# Nanobody replacements against a Nitrospirota sensor kinase

The target is a PAS/PAC sensor hybrid histidine kinase from a Nitrospirota bacterium, possibly just one domain of it.

Target sequence: MKKILIVDDDDTIRDVLSYALSEFGYKTFKANNGVKALEALELNPDIEIVILDLRMPVMSGQELCPRLKKLKPSLKVIVSSAFVDEITLKELHDIGVRCILRKPYPLELLNDIITDLSRCQEI

Starting nanobody: EVQLVESGGGLVQTGGSLRLSCTASGSSVSKLLMGWYRQVPGTQYELVAGIKRSGGTDYEDSVKGRFTISRDNAKNTLYLQMNSLKPEDTGMYYCAGLDFSNFSLSWGQGTQVTVSS

A model of the two together, with the target as the first chain:
Amino acid sequence: MKKILIVDDDDTIRDVLSYALSEFGYKTFKANNGVKALEALELNPDIEIVILDLRMPVMSGQELCPRLKKLKPSLKVIVSSAFVDEITLKELHDIGVRCILRKPYPLELLNDIITDLSRCQEI
Amino acid sequence: EVQLVESGGGLVQTGGSLRLSCTASGSSVSKLLMGWYRQVPGTQYELVAGIKRSGGTDYEDSVKGRFTISRDNAKNTLYLQMNSLKPEDTGMYYCAGLDFSNFSLSWGQGTQVTVSS
């Protein structure tokens, strides 16, 4: 059973996505900001995948990603965001985060990517 | 677009029962991840009861054994049967549906449930 961390400051979206992923058979962990995300990964080092929104208070997704990778270099990162500008896209690519899903997207696509990150199209 | 309309709220005495209804248009209730949410004062919405597209159900601990979520595909309607009601069940109850094809969450307008002592 894959263990997935969901990082999003929107309580409703975080809870609904967690519930949706349970339909695909995943165990999910939730964090409402970057500090809580780092704590969750430390407490649960077998988390394999993080799904995160870029626009969060306290610590942005761009700031969070390198710190998560430092804690767990094998961690797979999927960005789920309504908007990604060219500068942010380049920053993410520079640190090796290439799986970026722009909302709206089918949740079946997210599940396919969770199963095999090579299915995330190169951007 | 998915539209959801709740009904069935009202005033009821402690120990009483209510049945909430949520009629969908724009999609089949069987194709949505659906649930009943209530707004806790000072916080965001919390899931009271959910029903997956597969039919599996989930309940908040405080309502387990008292509330039952179900759906009637022929009427395109989601239900929440609320038994043994307590004053702490008082709140605005919302029907919500998640469309997996576009990660789109739709909400109803809410129906008020008031439980008097």

Numbering runs sequentially along each chain, without an antibody scheme. The site consists mainly of a target helix spanning Asp11 to Phe24 and a neighbouring loop, Lys103 to Pro106, which leads into helical Leu107 and Glu108. The starting nanobody meets the first helix with its framework and all three binding loops (CDR1 to CDR3), and CDR3 also reaches the target loop. All structures and outcomes here are computed, and none has been measured.

## Trial 1: glycine 50 to isoleucine, asparagine 102 to aspartate

Computed binding goes up sharply, and this variant becomes the working design. In CDR2, Gly50 offers target Tyr19 a backbone hydrogen bond, whereas Ile50 lays a hydrophobic side chain against it. In CDR3, Asp102 only grazes target Pro104, Tyr105 and Pro106, as asparagine does.

Elsewhere, binder Leu33 gains target Val16, binder Tyr37 gains target Thr12, and binder Leu105 trades Val16 for Thr12. Binder Gln44 and Lys52 lose target Asp11 and Tyr19, respectively. Covering the tyrosine ring plausibly helps, though neither replacement is tested alone.

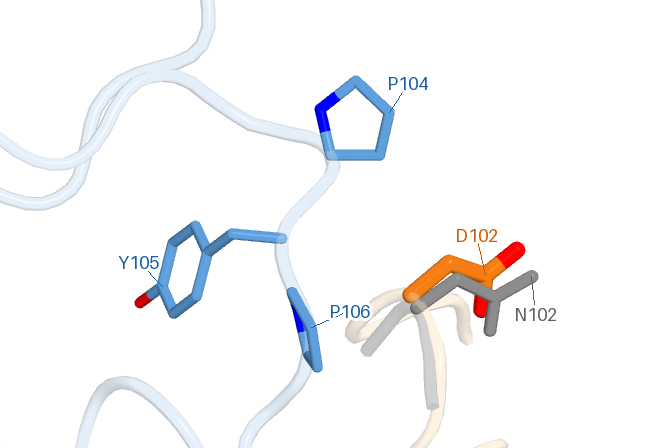
Asparagine 102 to aspartate beside target Pro104, Tyr105 and Pro106, with the old side chain gray, the new one orange and target residues blue. Only one of the repeated predictions is pictured each time, with dashes for its possible hydrogen bonds; only those that persist from model to model count as bonds in the text.

## Trial 2: serine 101 to aspartate, leucine 105 to glutamate

The modelled interaction gets much weaker, and the nanobody has no reliable placement. In the working design's CDR3, Ser101 skims target Tyr105 and Pro106, while Leu105 rests against target Thr12 and Ile13. Burying a carboxylate in place of that leucine may be costly.

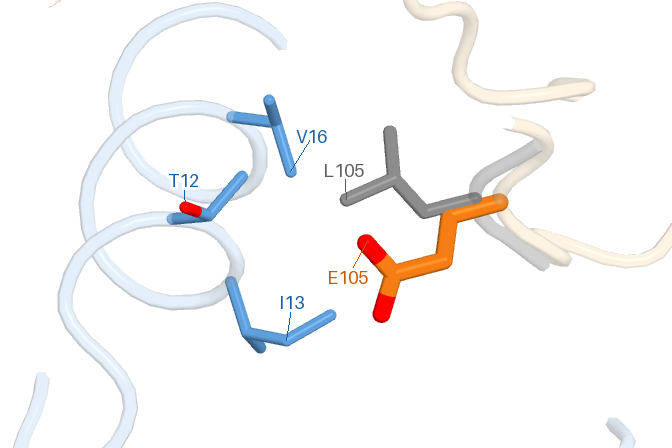
Leucine 105 to glutamate, overlaid on the working design's pose, near target Thr12, Ile13 and Val16.

## Trial 3: leucine 33 to phenylalanine, serine 54 to asparagine

Computed binding falls steeply, leaving no trustworthy pose. Leu33 of CDR1 normally nestles among target Val16, Tyr19 and Ala20, where a rigid ring may not fit. The CDR2 replacement could also disturb the backbone hydrogen bond between Ser54 and target Glu23.

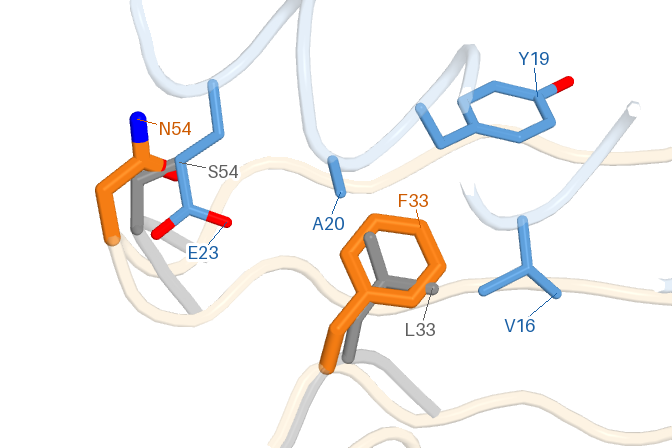
Leucine 33 to phenylalanine and serine 54 to asparagine, with target Val16, Tyr19, Ala20 and Glu23.

## Trial 4: lysine 52 to serine, arginine 53 to lysine

This pair greatly weakens the modelled interaction, and the new contacts are uncertain. Both original CDR2 residues lie against target Glu23, and Arg53 forms salt bridges with it and target Glu108. Removing one positive charge and shortening the other probably suits this acidic patch poorly.

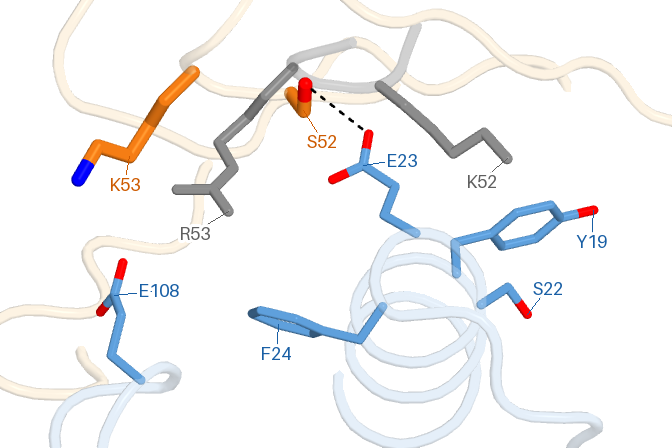
Lysine 52 to serine and arginine 53 to lysine, with target Ser22, Glu23 and Glu108.

## Trial 5: phenylalanine 100 to aspartate, serine 101 to arginine

Computed binding goes far down, with no dependable complex. Phe100 of CDR3 covers target Ala20, Phe24 and Leu107, and its backbone hydrogen-bonds to that of Leu107. Small, charged aspartate seems a poor match for this hydrophobic surface, although the effect of arginine at the peripheral position 101 is not separated.

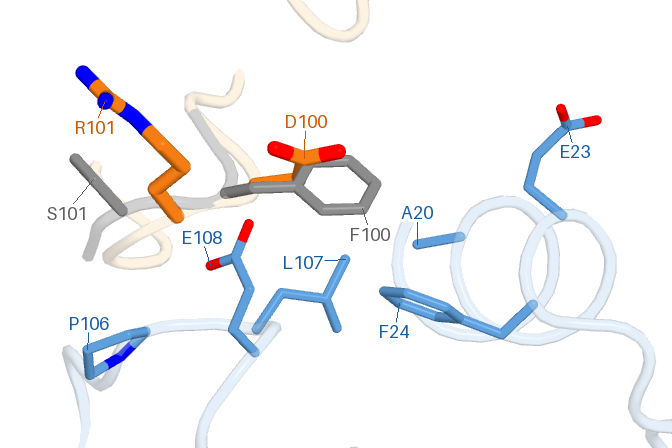
Phenylalanine 100 to aspartate and serine 101 to arginine, with target Ala20, Phe24, Pro106 and Leu107.

## Trial 6: lysine 52 to asparagine, phenylalanine 103 to tryptophan

The result is a much weaker modelled interaction and an unresolved pose. Phe103 of CDR3 sits among target Leu17, Lys103, Tyr105 and Leu107, pairing backbones with Tyr105. Tryptophan may be too large to preserve that arrangement, while Asn52 removes a positive charge beside target Glu23.

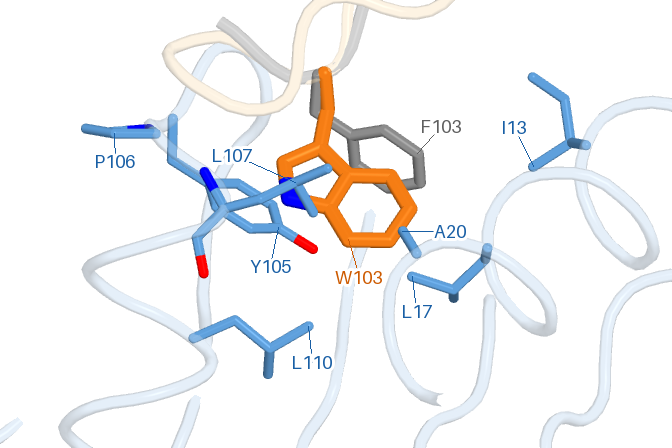
Phenylalanine 103 to tryptophan, overlaid on the working design's pose, near target Leu17, Tyr105 and Leu107.

## Trial 7: serine 54 to tyrosine, aspartate 102 to tryptophan

Computed binding drops heavily. Trp102 presses against target Pro104, Tyr105 and Pro106, which aspartate only brushes, but Tyr54 loses the backbone hydrogen bond to target Glu23. Binder Arg53 loses its salt bridge to target Glu108, and binder Leu105 shifts from target Thr12 and Ile13 to Val16. The added bulk may gain local contact at the expense of overall fit.

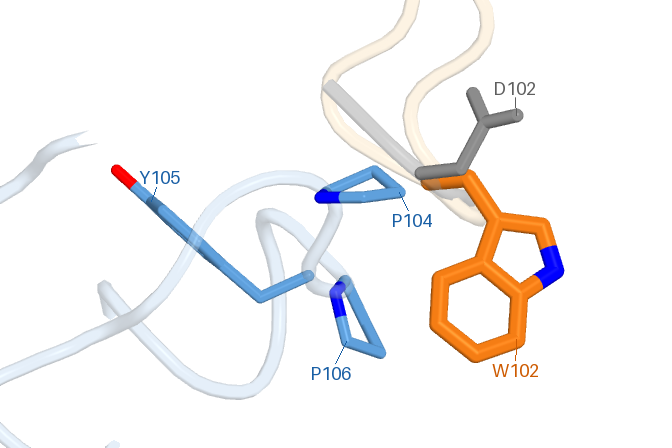
Aspartate 102 to tryptophan, with target Pro104, Tyr105 and Pro106.

## Trial 8: isoleucine 50 to leucine, leucine 98 to tryptophan

The modelled interaction becomes far weaker, without a credible pose. Leu98 of CDR3 spans target Val16 and Leu107, where tryptophan could crowd the interface. Leu50 remains hydrophobic, but its different branching may fit target Tyr19 less well.

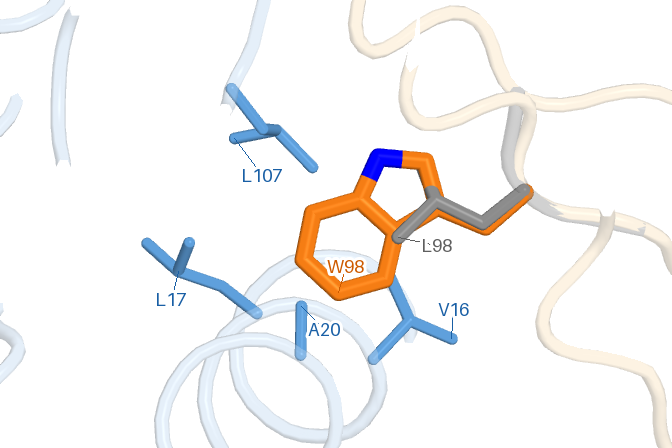
Leucine 98 to tryptophan, overlaid on the working design's pose, near target Val16 and Leu107.

## Trial 9: arginine 53 to tyrosine, leucine 98 to tryptophan

Again computed binding goes down sharply, and placement is uncertain. Tyrosine cannot reproduce the salt bridges from binder Arg53 to target Glu23 and Glu108. That loss may add to crowding by Trp98 near target Val16 and Leu107.

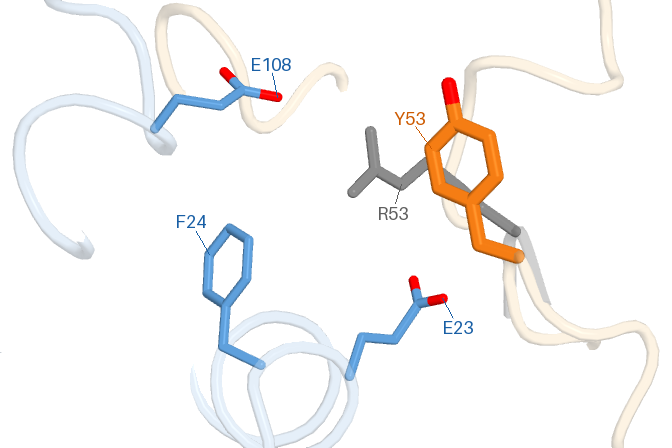
Arginine 53 to tyrosine, overlaid on the working design's pose, near target Glu23, Phe24 and Glu108.

## Trial 10: arginine 53 to histidine, leucine 98 to tryptophan

A large loss in computed binding follows, with no reliable geometry. Histidine is shorter than arginine and mostly neutral, so it probably serves the target glutamates poorly. All three variants carrying Trp98 fare badly, which casts suspicion on it without isolating it.

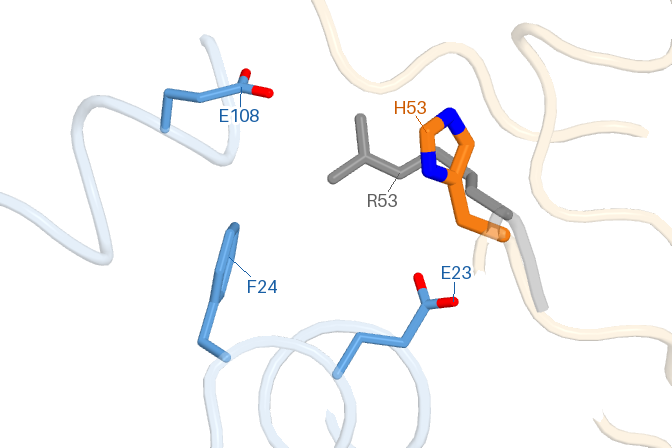
Arginine 53 to histidine, with target Glu23, Phe24 and Glu108.

## Trial 11: isoleucine 50 to threonine, serine 101 to histidine

The modelled interaction weakens greatly, and no pose is convincing. Threonine keeps isoleucine's branching but offers target Tyr19 less hydrophobic surface. His101 adds a ring where serine scarcely meets target Tyr105 and Pro106, and either replacement could be responsible.

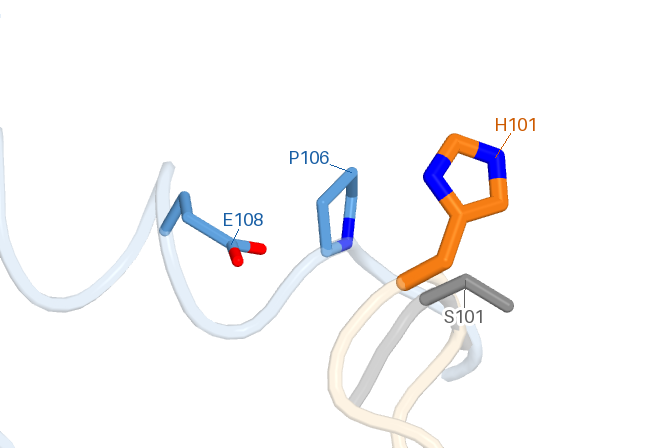
Serine 101 to histidine, with target Pro106 and Glu108.

## Trial 12: leucine 33 to arginine, phenylalanine 100 to arginine

Computed binding plunges, and the complex cannot be placed with confidence. Binder Leu33 and Phe100 cover adjoining hydrophobic patches that meet at target Ala20. Two arginines would probably bury charge there without adequate partners.

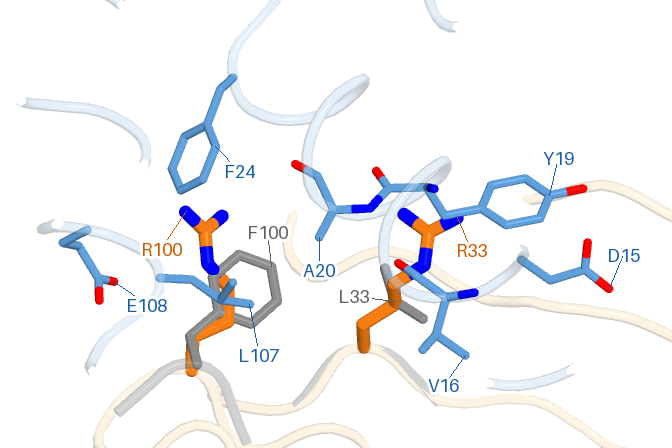
Leucine 33 to arginine and phenylalanine 100 to arginine, overlaid on the working design's pose, near target Val16, Ala20, Phe24 and Leu107.

## Trial 13: isoleucine 50 to methionine, aspartate 102 to leucine

Here too the modelled interaction gets much weaker. Met50 still meets target Tyr19, Leu102 settles against target Pro104, and binder Leu105 loses target Ile13. These modest contact changes do not explain so large a decline.

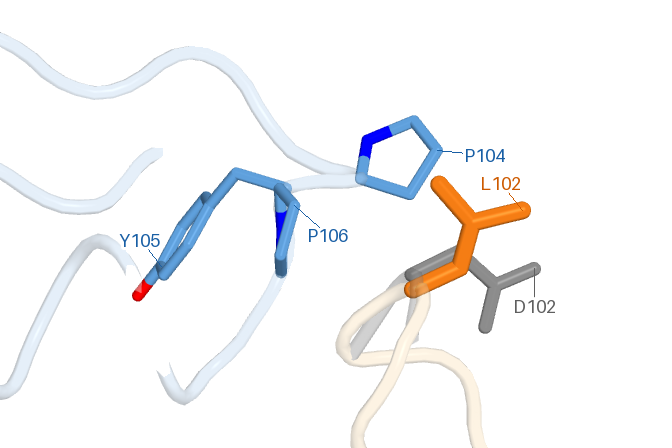
Aspartate 102 to leucine, with target Pro104, Tyr105 and Pro106.

## Trial 14: leucine 33 to isoleucine, arginine 53 to glutamate

Computed binding goes down by a wide margin, leaving the pose in doubt. Glu53 likely repels target Glu23 and Glu108, which arginine attracts. Ile33 branches nearer the backbone than leucine and may also sit less comfortably on the target helix.

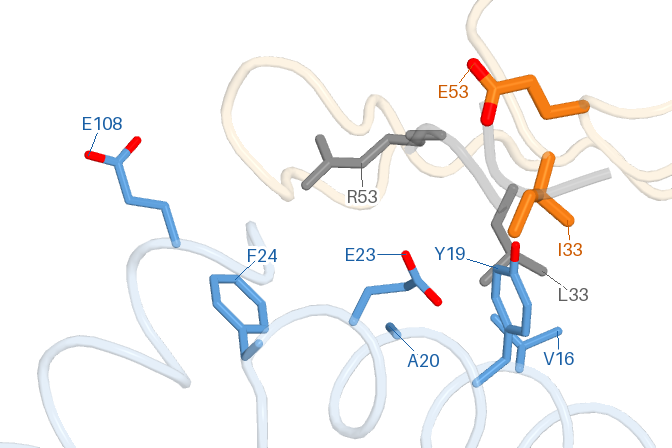
Leucine 33 to isoleucine and arginine 53 to glutamate, with target Val16, Tyr19, Glu23 and Glu108.

## Trial 15: glycine 56 to glutamate, serine 101 to arginine

The modelled interaction gets stronger, and both replacements join the working design. Position 56 in CDR2 has no persistent target contact before or after, and Arg101, like serine, only skims target Tyr105 and Pro106. Binder Arg53 loses its salt bridge to target Glu108, and binder Ser54 its backbone hydrogen bond to target Glu23.

The contacts do not account for the gain. Since Arg101 is tolerated here, Asp100 looks the likelier cause of the loss in trial 5.

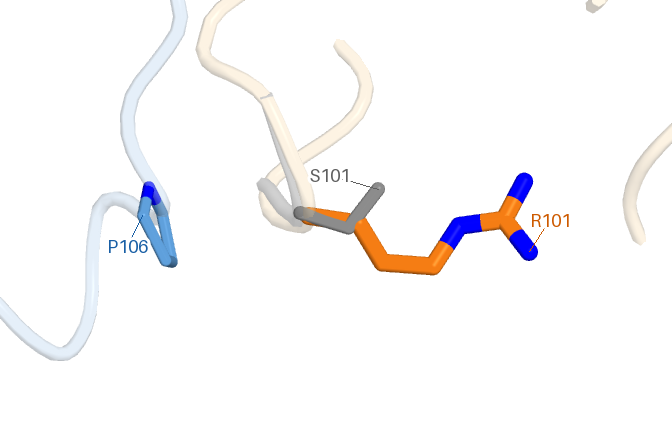
Serine 101 to arginine, with target Pro106.

## Trial 16: phenylalanine 100 to isoleucine, arginine 101 to serine

Against the new working design, computed binding falls sharply, with no dependable pose. Isoleucine is hydrophobic but may lack the ring's reach across target Ala20, Phe24 and Leu107. Earlier designs dock with Ser101, which points toward position 100 as the main problem.

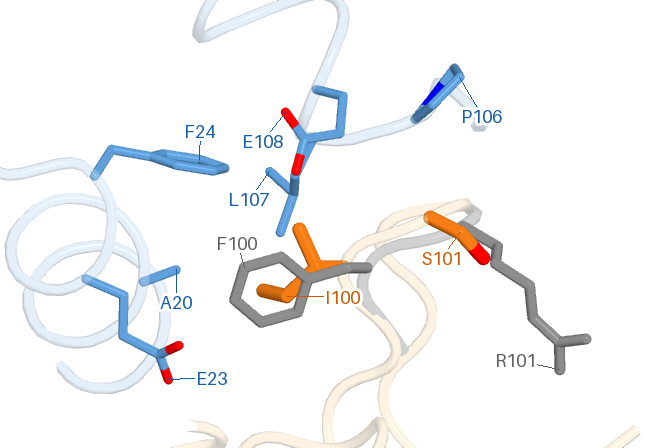
Phenylalanine 100 to isoleucine and arginine 101 to serine, overlaid on the working design's pose, near target Ala20, Phe24, Pro106 and Leu107.

## Trial 17: leucine 33 to arginine, lysine 52 to tyrosine

The modelled interaction is far weaker and its geometry uncertain. Binder Lys52 hydrogen-bonds to target Ser22 and lies along Glu23, a role that neutral, rigid tyrosine may not fill. Arg33 again brings charge to a position facing largely hydrophobic surface.

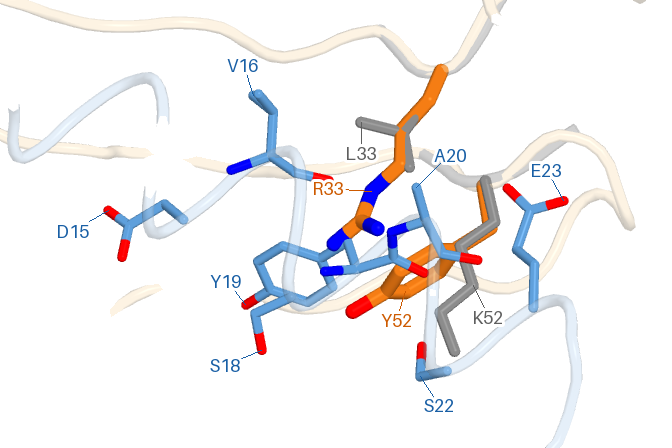
Leucine 33 to arginine and lysine 52 to tyrosine, overlaid on the working design's pose, near target Val16, Tyr19, Ser22 and Glu23.

## The resulting design

The best design comes from trial 15 and carries glycine 50 to isoleucine, glycine 56 to glutamate, serine 101 to arginine and asparagine 102 to aspartate. Its computed binding is far above that of the starting nanobody, and its interface is confidently predicted.

Final sequence: EVQLVESGGGLVQTGGSLRLSCTASGSSVSKLLMGWYRQVPGTQYELVAIIKRSGETDYEDSVKGRFTISRDNAKNTLYLQMNSLKPEDTGMYYCAGLDFRDFSLSWGQGTQVTVSS

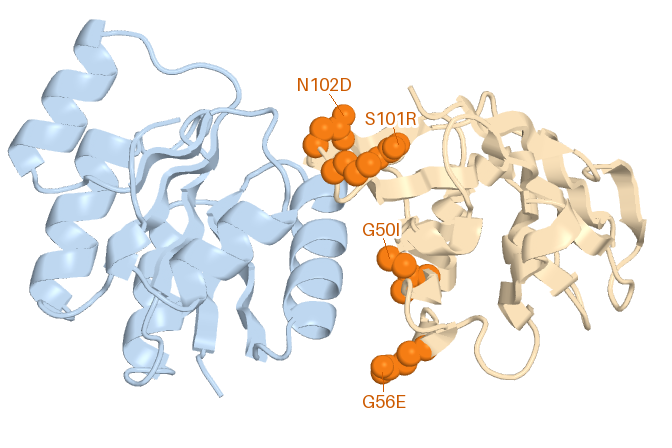
The final complex, with the target pale blue, the binder pale orange and side chains that differ from the start as orange spheres.

## What this target wants from a binder

The predictions favor closely fitted hydrophobic side chains at the centre of the site. Binder Leu33, Leu47 and Ile50 surround target Tyr19, with binder Asp58 adding a hydrogen bond. Binder Leu98, Phe100 and Phe103 cover the surface between the first helix and target Leu107, and both phenylalanines pair their backbones with the target's. Binder Tyr37, Leu105 and Trp107 gather around target Thr12.

Near target Glu23, the predictions favor long, positive side chains, as in binder Lys52 and Arg53. Charged residues are accommodated at the peripheral binder positions 56, 101 and 102.

The predictions argue against charge at binder positions 33, 100 and 105, larger aromatics at 33, 54, 98 and 103, hydrophobic residues at 102, and loss of positive charge at 52 or 53. Even conservative replacements of Leu33, Ile50 or Phe100 accompany large computed losses. Because every trial changes two residues, these preferences for single positions remain inferences.